# Editing an antibody Fv against an HTH marR-type domain-containing protein

The target, an HTH marR-type domain-containing protein (residues unprefixed): MSVISDDAAEARARGWRTLAALHARIEDALERALQREHDLSVSEYTVLDALSRQPDGRYLRMNQLSRAVVLSQSATTRLVTRLEQRGLLQRYLCPDDRRGIYTELTDVGRAALERALPTHEAVLADALRQARDEPELAPLVGVLGVR

The starting Fv (heavy chain H: and light chain L:, each numbered sequentially): VH: QVQLQESGPGLVKPSETLSLTCTVSGGSIDSELNTNGWIRQPPGKGLEWIGSIFDSDFTFYNPSLKSRVTISVDTSKNQFSLKMNSMTAADTAVYYCARNEAPTRRRDGTGGGNYFQYWGQGTLVTVSS VL: QSALTQPPSVSGAPGQRVAISCTGSSAKKNAVFVFHWYQQLPRTAPKLLIYGNNKRPSGVPDRFSGSQSGTSASLVITGLQPEDEADYFCQSFQSRLDAIVFGTGTKVTVL

Here is the predicted structure of the unmutated complex.
């Protein structure tokens, strides 16, 4: 890899491909482990995690949740609907806010997230450790502060 | 109080299409976060979920029936409907409509979901040549 | 059709305790599930008895209770009474199927 001989456009494209490769590997590893052990997709885990990080009440409006999980509102709605059907979260109509649909974790959803968290942490850490052994990925892993 | 009433034919010929309607009273079918579904029960047998429509937008169907089932909503009549194509004698059953209504957030804490709080009385549909 | 397995029947004398199991087929060791229960009296529609594993709707006596562990659920009737003679069905959502699944049903007989 020659940083000095490439123009800026080529360097940015190469940097993007490296980031995309690392992200794809991490997502694939997380998806397999979460599905196998917890019956959760990465997206489902991410919704539960986003809700768990809310101060007091642990609920969000749908547009806030969509931004927090970085999905379209339609994709977020489908995902939330599935999680509600599973009983892991629930939605409410807020009478004081006629446009307000709020989403919060159920007790079962909180328990599911707590059980899945060690798996998520272990898989992420292991995937980053393996990526450090690859020359093209090692600098990116170093920026994330993982050795 | 929410009440449900099925209506439609009690006799269907083999290969024809069943069309059933459920009329909802005491509640609005177009309110948000509500689930409307169809369940059937062959005589002397258990319950089989046919399909549901959530929030008038998301439909879920029993995978074994999906190719021949359509569930729809008519908000102007406060009704939801079942169409089931290619009926056979194995489809003879009591057909129930059922509904779950969304809660408010005001500390009653009872979320929406996939259970059925209200049921119609059921209508027997016989498929006979 | 993927069903939740229940015993076909259970029986007890008035005042006794009976339990009805509901077992799913999921092999995910750390998955959590939510179950609902329905009572169906002869020639009537099902009636919601337990939702969210262990919650009773208004009007359901506290002698009915539900619990969940892993892929299984249990409905317990204490102080069994003659009017409890009915069919009982569990229900859950099966995420792999995007489908509501009812249990095979249990007939409770009061001796």
């Amino acid at each position: 890899m020659s940083v000095i001989s490439d123009d800026a456009a080529e360097a940015r494209a190469r940097g993007w491909r490296t980031l995309a490769a690392l992200h794809a590997r991490i997502e694939d590893a997380l998806e397999r482990a979460l599905q196998r052990e917890h019956d959760l997709s990465v997206s489902e885990y991410t919704v539960l995690d986003a809700l768990s990080r809310q101060p007091d009440g642990r609920y969000l409006r749908m547009n806030q949740l969509s931004r927090a999980v970085v999905l379209s509102q339609s994709a977020t709605t489908r995902l939330v609907t599935r999680l509600e059907q599973r009983g892991l979260l629930q939605r409410y109509l807020c009478p004081d806010d006629r446009r307000g649909i709020y989403t919060e974790l159920t007790d079962v959803g909180r328990a599911a997230l707590e059980r899945a968290l060690p798996t998520h942490e272990a898989v992420l850490a292991d995937a980053l450790r393996q990526a450090r052994d690859e020359p093209e990925l090692a600098p990116l892993v170093g920026v994330l502060g993982v050795r | 109080q929410v009440q449900l009433q099925e209506s439609g034919p009690g006799l269907v010929k083999p290969s024809e299409t069943l069309s059933l309607t459920c009329t909802v009273s005491g509640g609005s079918i177009d309110s948000e976060l509500n689930t409307n579904g169809w369940i059937r029960q062959p005589p002397g047998k258990g319950l089989e979920w046919i399909g549901s429509i959530f929030d008038s937008d998301f439909t879920f169907y029993n995978p074994s029936l999906k190719s021949r089932v359509t569930i729809s909503v008519d908000t102007s009549k406060n009704q939801f409907s079942l169409k089931m194509n290619s009926m056979t004698a194995a489809d003879t059953a009591v057909y129930y409509c059922a509904r779950n209504e969304a809660p408010t957030r005001r500390r009653d804490g009872t979320g929406g979901g996939n259970y059925f709080q209200y049921w119609g009385q059921g209508t027997l549909v016989t498929v006979s040549s | 059709q993927s069903a939740l397995t229940q015993p076909p029947s259970v029986s007890g004398a008035p005042g006794q305790r009976v339990a009805i199991s509901c077992t799913g087929s999921s092999a995910k060791k750390n998955a959590v599930f939510v179950f609902h229960w329905y009572q169906q009296l002869p020639r009537t529609a099902p009636k919601l008895l337990i939702y969210g594993n262990n919650k009773r709707p208004s009007g359901v006596p506290d002698r009915f209770s539900g619990s969940q562990s892993g892929t299984s659920a249990s409905l317990v009737i204490t102080g069994l009474q003659p009017e409890d003679e009915a069919d009982y069905f569990c229900q859950s959502f099966q995420s792999r199927l995007d489908a509501i699944v009812f249990g095979t049903g249990t007939k409770v007989t009061v001796l």

All structures and binding outcomes here are computed predictions, not measurements.

## Round 1

Say we introduce H:p.Arg105Lys + L:p.Val32Ala + L:p.Asp98Val. Gain, loss, or no real change in binding?

A large predicted loss, so the starting design remains the parent sequence. There, H:Arg105 grazes Tyr92 and Leu93, L:Val32 rests against Val108, Ala112 and Arg115, and L:Asp98 forms a salt bridge with Arg82. The variant cannot be placed reliably. Removing the acid and shrinking the valine may both contribute.

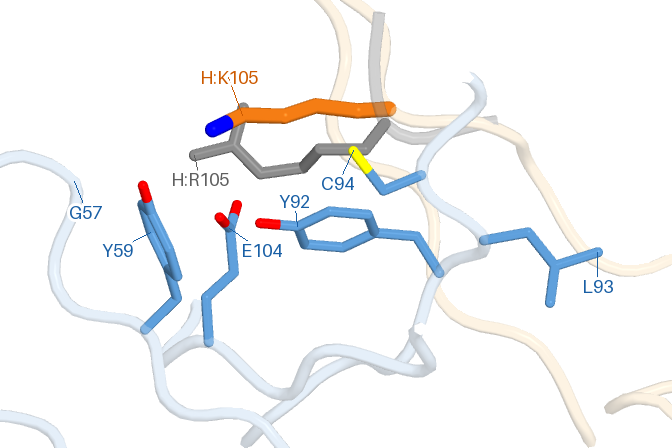
H:p.Arg105Lys near Tyr92 and Leu93, with the old side chain gray, the new one orange and target residues blue. The close-ups each come from a single predicted structure, whose polar contacts are dashed; the text counts only contacts that most of the models share.

## Round 2

How does H:p.Gly109Val + H:p.Gly113Ser + L:p.Val32Lys affect affinity?

Predicted affinity barely moves, and the parent sequence stays. Where the glycines only brushed the target, H:Val109 lies against Gln90 and Tyr92, and H:Ser113 hydrogen-bonds to Gln85 and the Glu84 backbone. However, L:Lys32 brings positive charge close to Arg115, and L:Asn30 loses its backbone bond to Glu37, perhaps offsetting those additions.

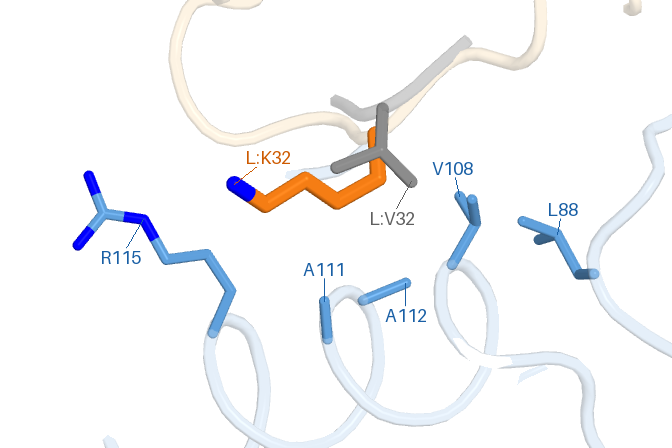
L:p.Val32Lys beside Val108, Ala111, Ala112 and Arg115.

## Round 3

Does H:p.Leu33Tyr + H:p.Phe54Glu + L:p.Asn30His make a better or a worse binder?

A far worse one, by prediction, and the edits are dropped. In the parent sequence, H:Leu33 nestles among Arg91, Tyr92, Leu93 and Ile101, H:Phe54 meets Thr81 and Arg91, and L:Asn30 contacts Glu37 and His38. No dependable complex emerges, so crowding by tyrosine and lost aromatic packing are only possible explanations.

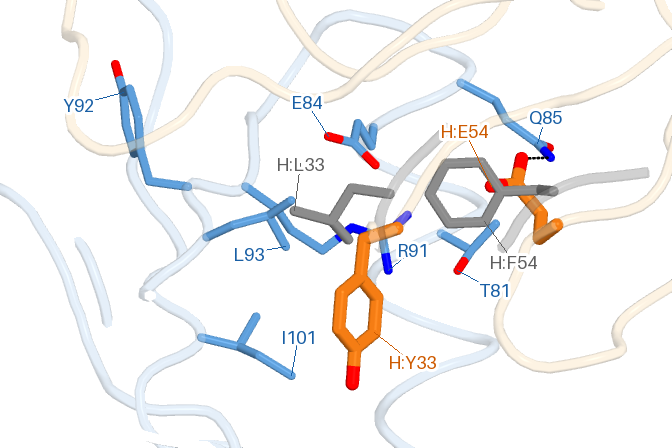
H:p.Leu33Tyr + H:p.Phe54Glu with Thr81, Arg91, Tyr92, Leu93 and Ile101.

## Round 4

What is the binding outcome of H:p.Phe58Tyr + H:p.Arg105Lys + L:p.Ser95Ile?

Modelled binding is essentially unchanged, and the parent sequence stands. The ring at H:58 moves from Thr77 to Arg78, while H:Lys105 stays peripheral. L:Ile95 gives up serine's hydrogen bond to Asp39 but leans on that residue and bonds to Arg82 through its backbone. Tolerance of H:Lys105 here suggests that the light-chain edits drove the loss in round 1.

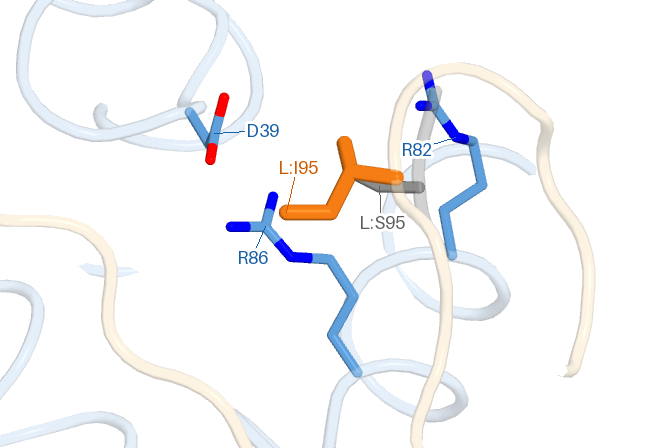
L:p.Ser95Ile among Asp39, Arg82 and Arg86.

## Round 5

Suppose we make H:p.Phe58Leu + H:p.Thr110Ser + L:p.Lys28Asn. Gain, loss, or no real change?

A predicted gain, and this becomes the parent sequence. H:Leu58 spans Thr77, Arg78 and Thr81, where phenylalanine met only Thr77, and neighbouring H:Thr59 and H:Phe60 also engage Arg78. H:Ser110 adds a backbone hydrogen bond to Gln90. A closer fit along the helix may outweigh losing L:Lys28's salt bridge to Asp39, though no edit is tested alone.

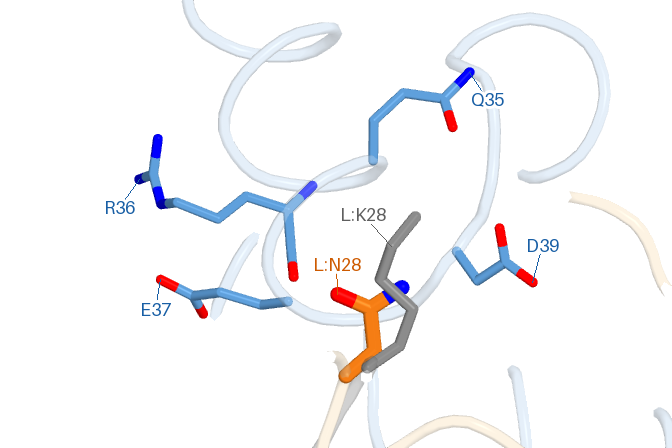
L:p.Lys28Asn near Gln35, Arg36, Glu37 and Asp39.

## Round 6

What does H:p.Arg106Tyr + H:p.Arg107Val + H:p.Ser110Val do to affinity?

There is no discernible predicted effect, and nothing is carried forward. H:Tyr106 loses arginine's salt bridge to Glu104 but still lies against Tyr92 and Glu104. H:Val107 sheds a marginal contact with Gln90, and H:Val110 loses the backbone bond to it. Aromatic packing may compensate for the missing charge pair.

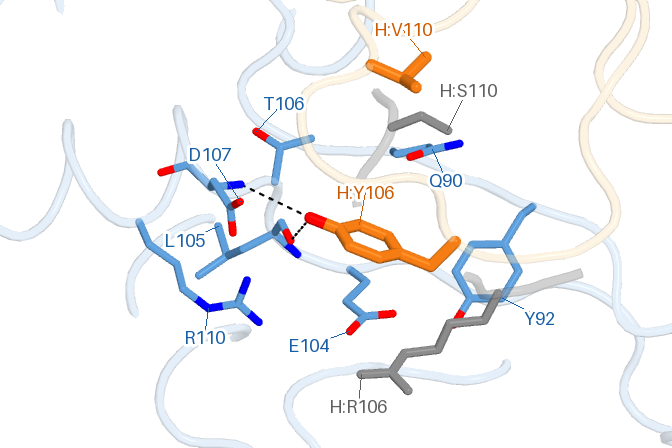
H:p.Arg106Tyr + H:p.Ser110Val beside Gln90, Tyr92 and Glu104.

## Round 7

Is the binder better or worse with H:p.Thr59Ile + H:p.Arg105Lys?

Neither; predicted binding stays comparable, and the parent sequence is kept. H:Ile59 preserves threonine's hydrogen bond to Arg78, presumably because that bond uses the binder's backbone. H:Lys105, like the arginine, only skims Tyr92.

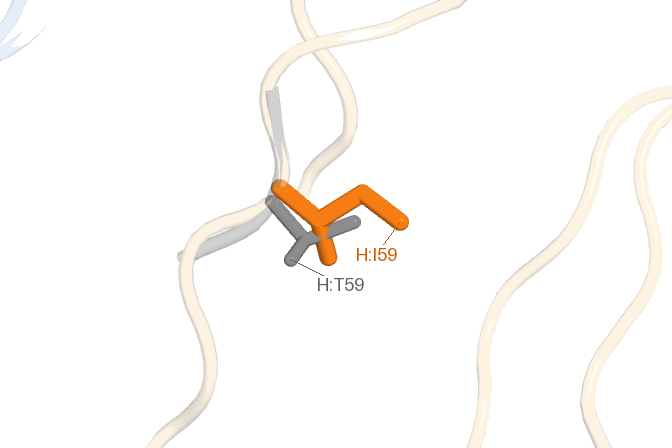
H:p.Thr59Ile, with no target residue near enough to draw.

## Round 8

How would you characterise binding after H:p.Thr104Val + H:p.Gly111Val?

It is computed to be about the same, so neither edit is adopted. Position H:104 hardly reaches Leu93 with either side chain. H:Val111 loses glycine's backbone hydrogen bond to Gln90, while H:Asp55 gains a salt bridge to Arg91. The Gln90 bond appears dispensable or replaceable.

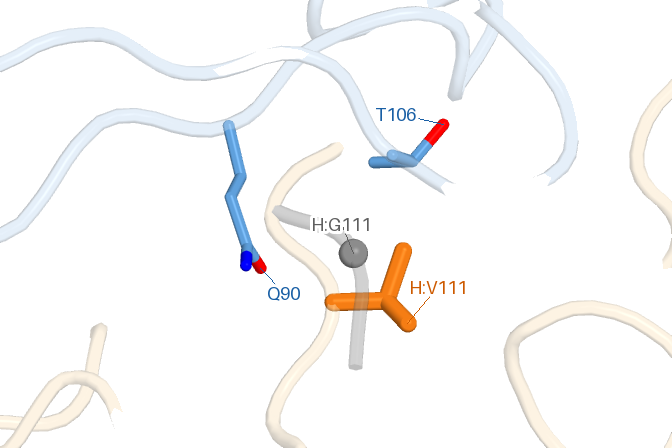
H:p.Gly111Val near Gln90 and Thr106.

## Round 9

Say we engineer in H:p.Gly111Arg + L:p.Asp98Gly. Gain, loss, or no real change?

A predicted loss, leaving the parent sequence in place. H:Arg111 gives up the Gln90 bond, and L:Gly98 cannot form aspartate's salt bridge to Arg82. Since round 8 tolerates losing the Gln90 bond, the missing acid is the likelier cause, although the bulky arginine may contribute.

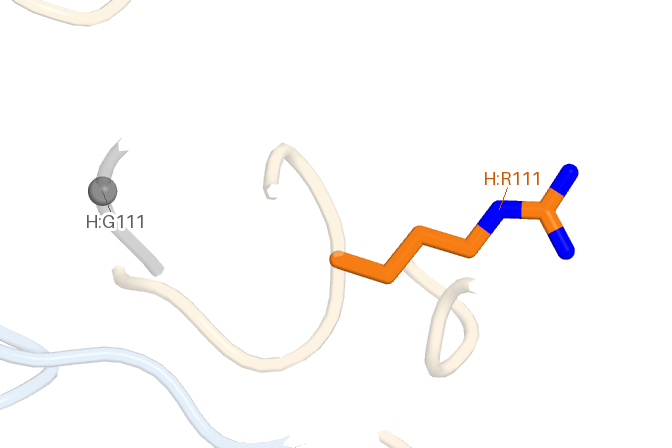
H:p.Gly111Arg, with the old binder laid onto the new pose and no target residue close enough to show.

## Round 10

How does affinity respond to H:p.Gly111Val + H:p.Asn114Ala + L:p.Val32Ile?

Predicted affinity increases, and all three edits enter the parent sequence. L:Ile32 trades valine's contact with Val108 for Asp39, Leu40 and Leu88, adding a backbone bond to Asp39. H:Ala114 replaces asparagine's hydrogen bond to Gln85 with one between the two backbones, while H:Val111 makes only glancing contact. Extra hydrophobic packing and a compact residue against Gln85 could both help.

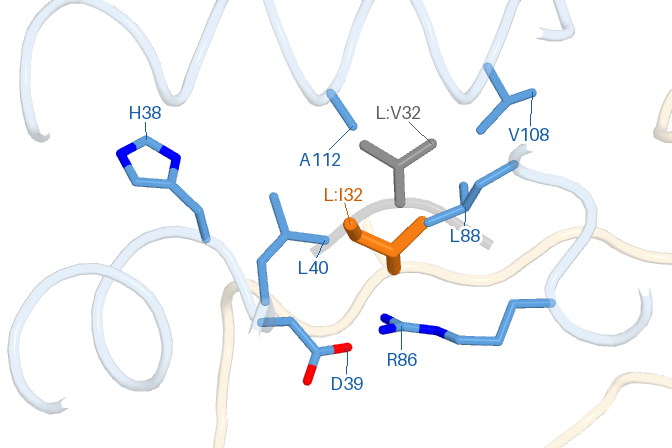
L:p.Val32Ile among Asp39, Leu40, Leu88 and Val108.

## Round 11

Would H:p.Phe60Leu + H:p.Ala114Glu give a better or a worse binder?

A much worse binder is predicted, and both edits are discarded. H:Phe60 covered Thr81 and Gln85, whereas leucine merely grazes Arg82. H:Glu114 still touches Gln85 but lacks alanine's backbone bond. Both edits loosen contacts around the same target residue, which may explain the size of the drop.

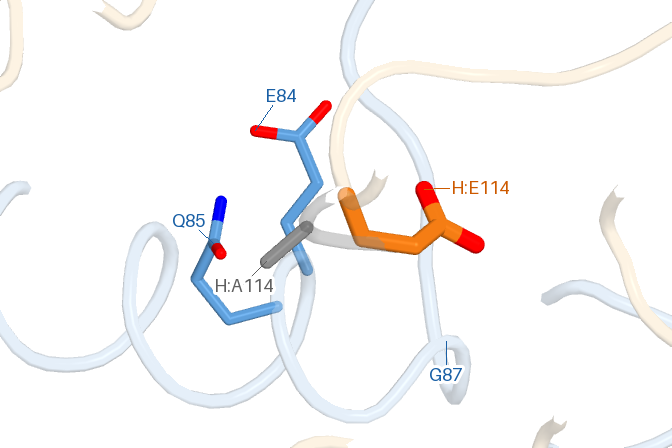
H:p.Ala114Glu beside Glu84, Gln85 and Gly87.

## Round 12

What happens to binding with H:p.Gly113Asp + H:p.Ala114Ser + L:p.Phe93Gln?

Predicted binding is severely impaired, so the parent sequence stays. Beforehand, H:Gly113 and H:Ala114 bond to the backbones of Glu84 and Gln85, and L:Phe93 lies across Arg82, Gln85 and Arg86. The variant's placement is too uncertain to read contacts from. An acid beside Glu84 and removal of the aromatic ring are plausible liabilities.

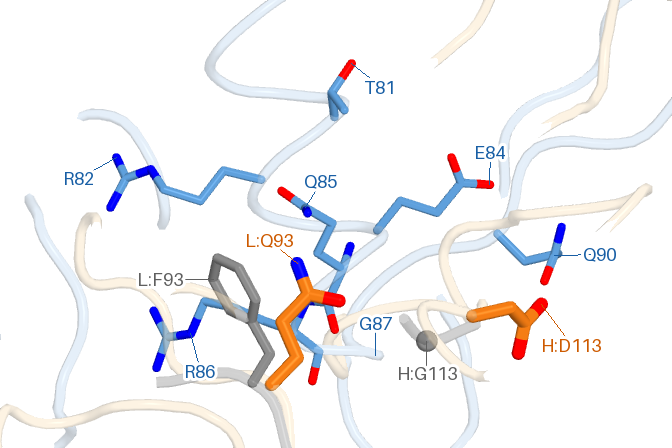
L:p.Phe93Gln + H:p.Gly113Asp, laid onto the earlier design's pose, near Arg82, Glu84, Gln85 and Arg86.

## Round 13

Suppose we introduce H:p.Phe54His + H:p.Pro103Thr + L:p.Val34Glu. Gain, loss, or no real change?

A computed loss, and the edits are set aside. H:His54 retains contact with Thr81 and Gln85 and adds a hydrogen bond to the latter. But H:Thr103 loses proline's hold on Gln90 and Leu93, and L:Glu34 loses valine's contact with nonpolar Val108, where a charge probably fits poorly. The binder also shifts, so the cause is hard to localise.

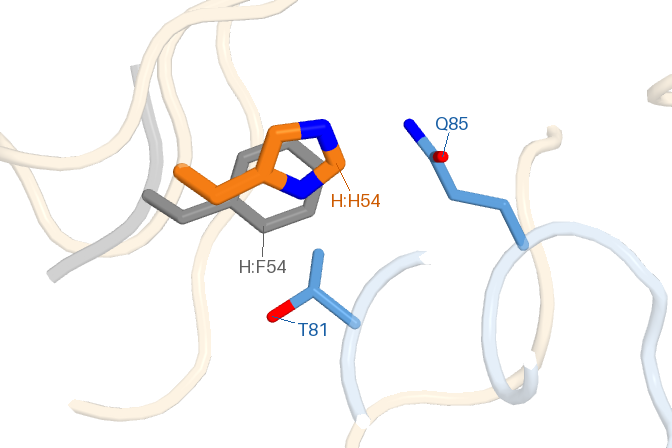
H:p.Phe54His beside Thr81 and Gln85.

## Round 14

What effect does L:p.Asn28Ala + L:p.Phe33Tyr have on affinity?

Modelled affinity increases, and the pair joins the parent sequence. L:Ala28 exchanges asparagine's bond to the Gln35 backbone for a snug fit against Glu37, His38 and Asp39. L:Phe33 had no lasting contact, but tyrosine hydrogen-bonds to Asp39 and rests against it and Arg86. The smaller residue and the added hydroxyl may both suit this acidic patch.

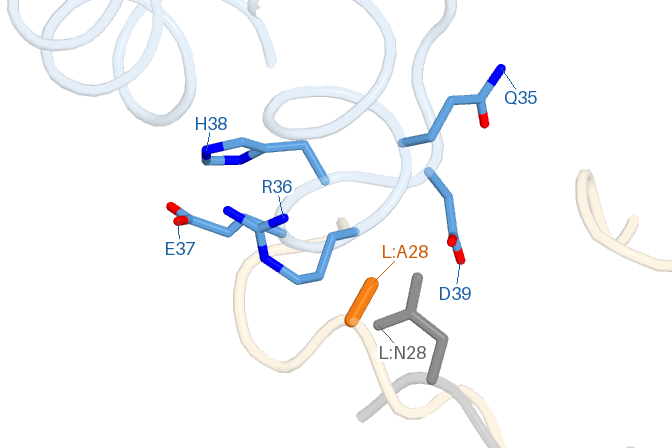
L:p.Asn28Ala near Gln35, Glu37, His38 and Asp39.

## Round 15

Does H:p.Ser110Arg + L:p.Ala27Gly turn this into a better or a worse binder?

Neither; expected binding is comparable, and the parent sequence is retained. H:Ser110 only brushed Asp107, and arginine finds no stable partner. Position L:27 swaps a faint contact with Arg36 for one with Asp39. Both sites seem peripheral here.

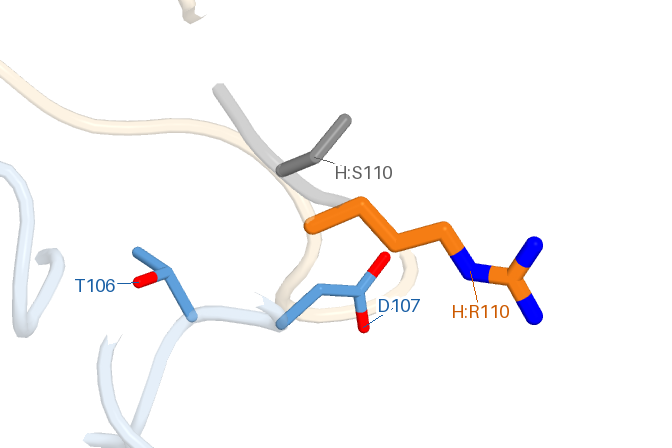
H:p.Ser110Arg near Thr106 and Asp107.

## What does this target want from a binder?

The best design comes from round 14, carries the edits of rounds 5, 10 and 14, and is predicted to bind far better than the start.

Its sequence: VH: QVQLQESGPGLVKPSETLSLTCTVSGGSIDSELNTNGWIRQPPGKGLEWIGSIFDSDLTFYNPSLKSRVTISVDTSKNQFSLKMNSMTAADTAVYYCARNEAPTRRRDGSVGGAYFQYWGQGTLVTVSS VL: QSALTQPPSVSGAPGQRVAISCTGSSAAKNAIYVFHWYQQLPRTAPKLLIYGNNKRPSGVPDRFSGSQSGTSASLVITGLQPEDEADYFCQSFQSRLDAIVFGTGTKVTVL

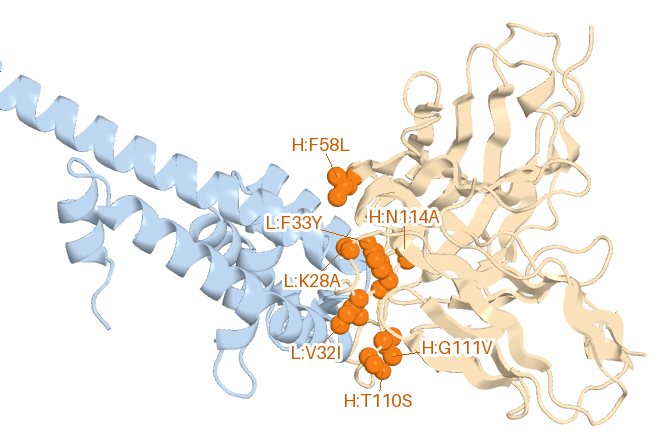
The final complex, with the target pale blue, the binder pale orange and side chains that differ from the start as orange spheres.

Because edits come in groups, preferences at single positions are inferences. Along the target helix from Thr77 to Arg86, the predictions favor leucine at H:58, aromatic rings at H:54, H:60 and L:93, and an acid at L:98 facing Arg82. Small residues at H:113 and H:114 suit backbone bonding to Glu84 and Gln85.

Around Asp39, they favor alanine at L:28 together with tyrosine at L:33. Aliphatic side chains suit H:33, against Leu93 and Ile101, and L:32 and L:34, beside the helix bearing Val108 and Ala112. Positions H:105 and H:110 appear more permissive.

The predictions argue against removing the L:98 acid, stripping the aromatic rings around Gln85, or placing acids at H:54, H:113, H:114 or L:34. An extra hydrogen bond is no assurance of better predicted binding when contacts elsewhere are lost.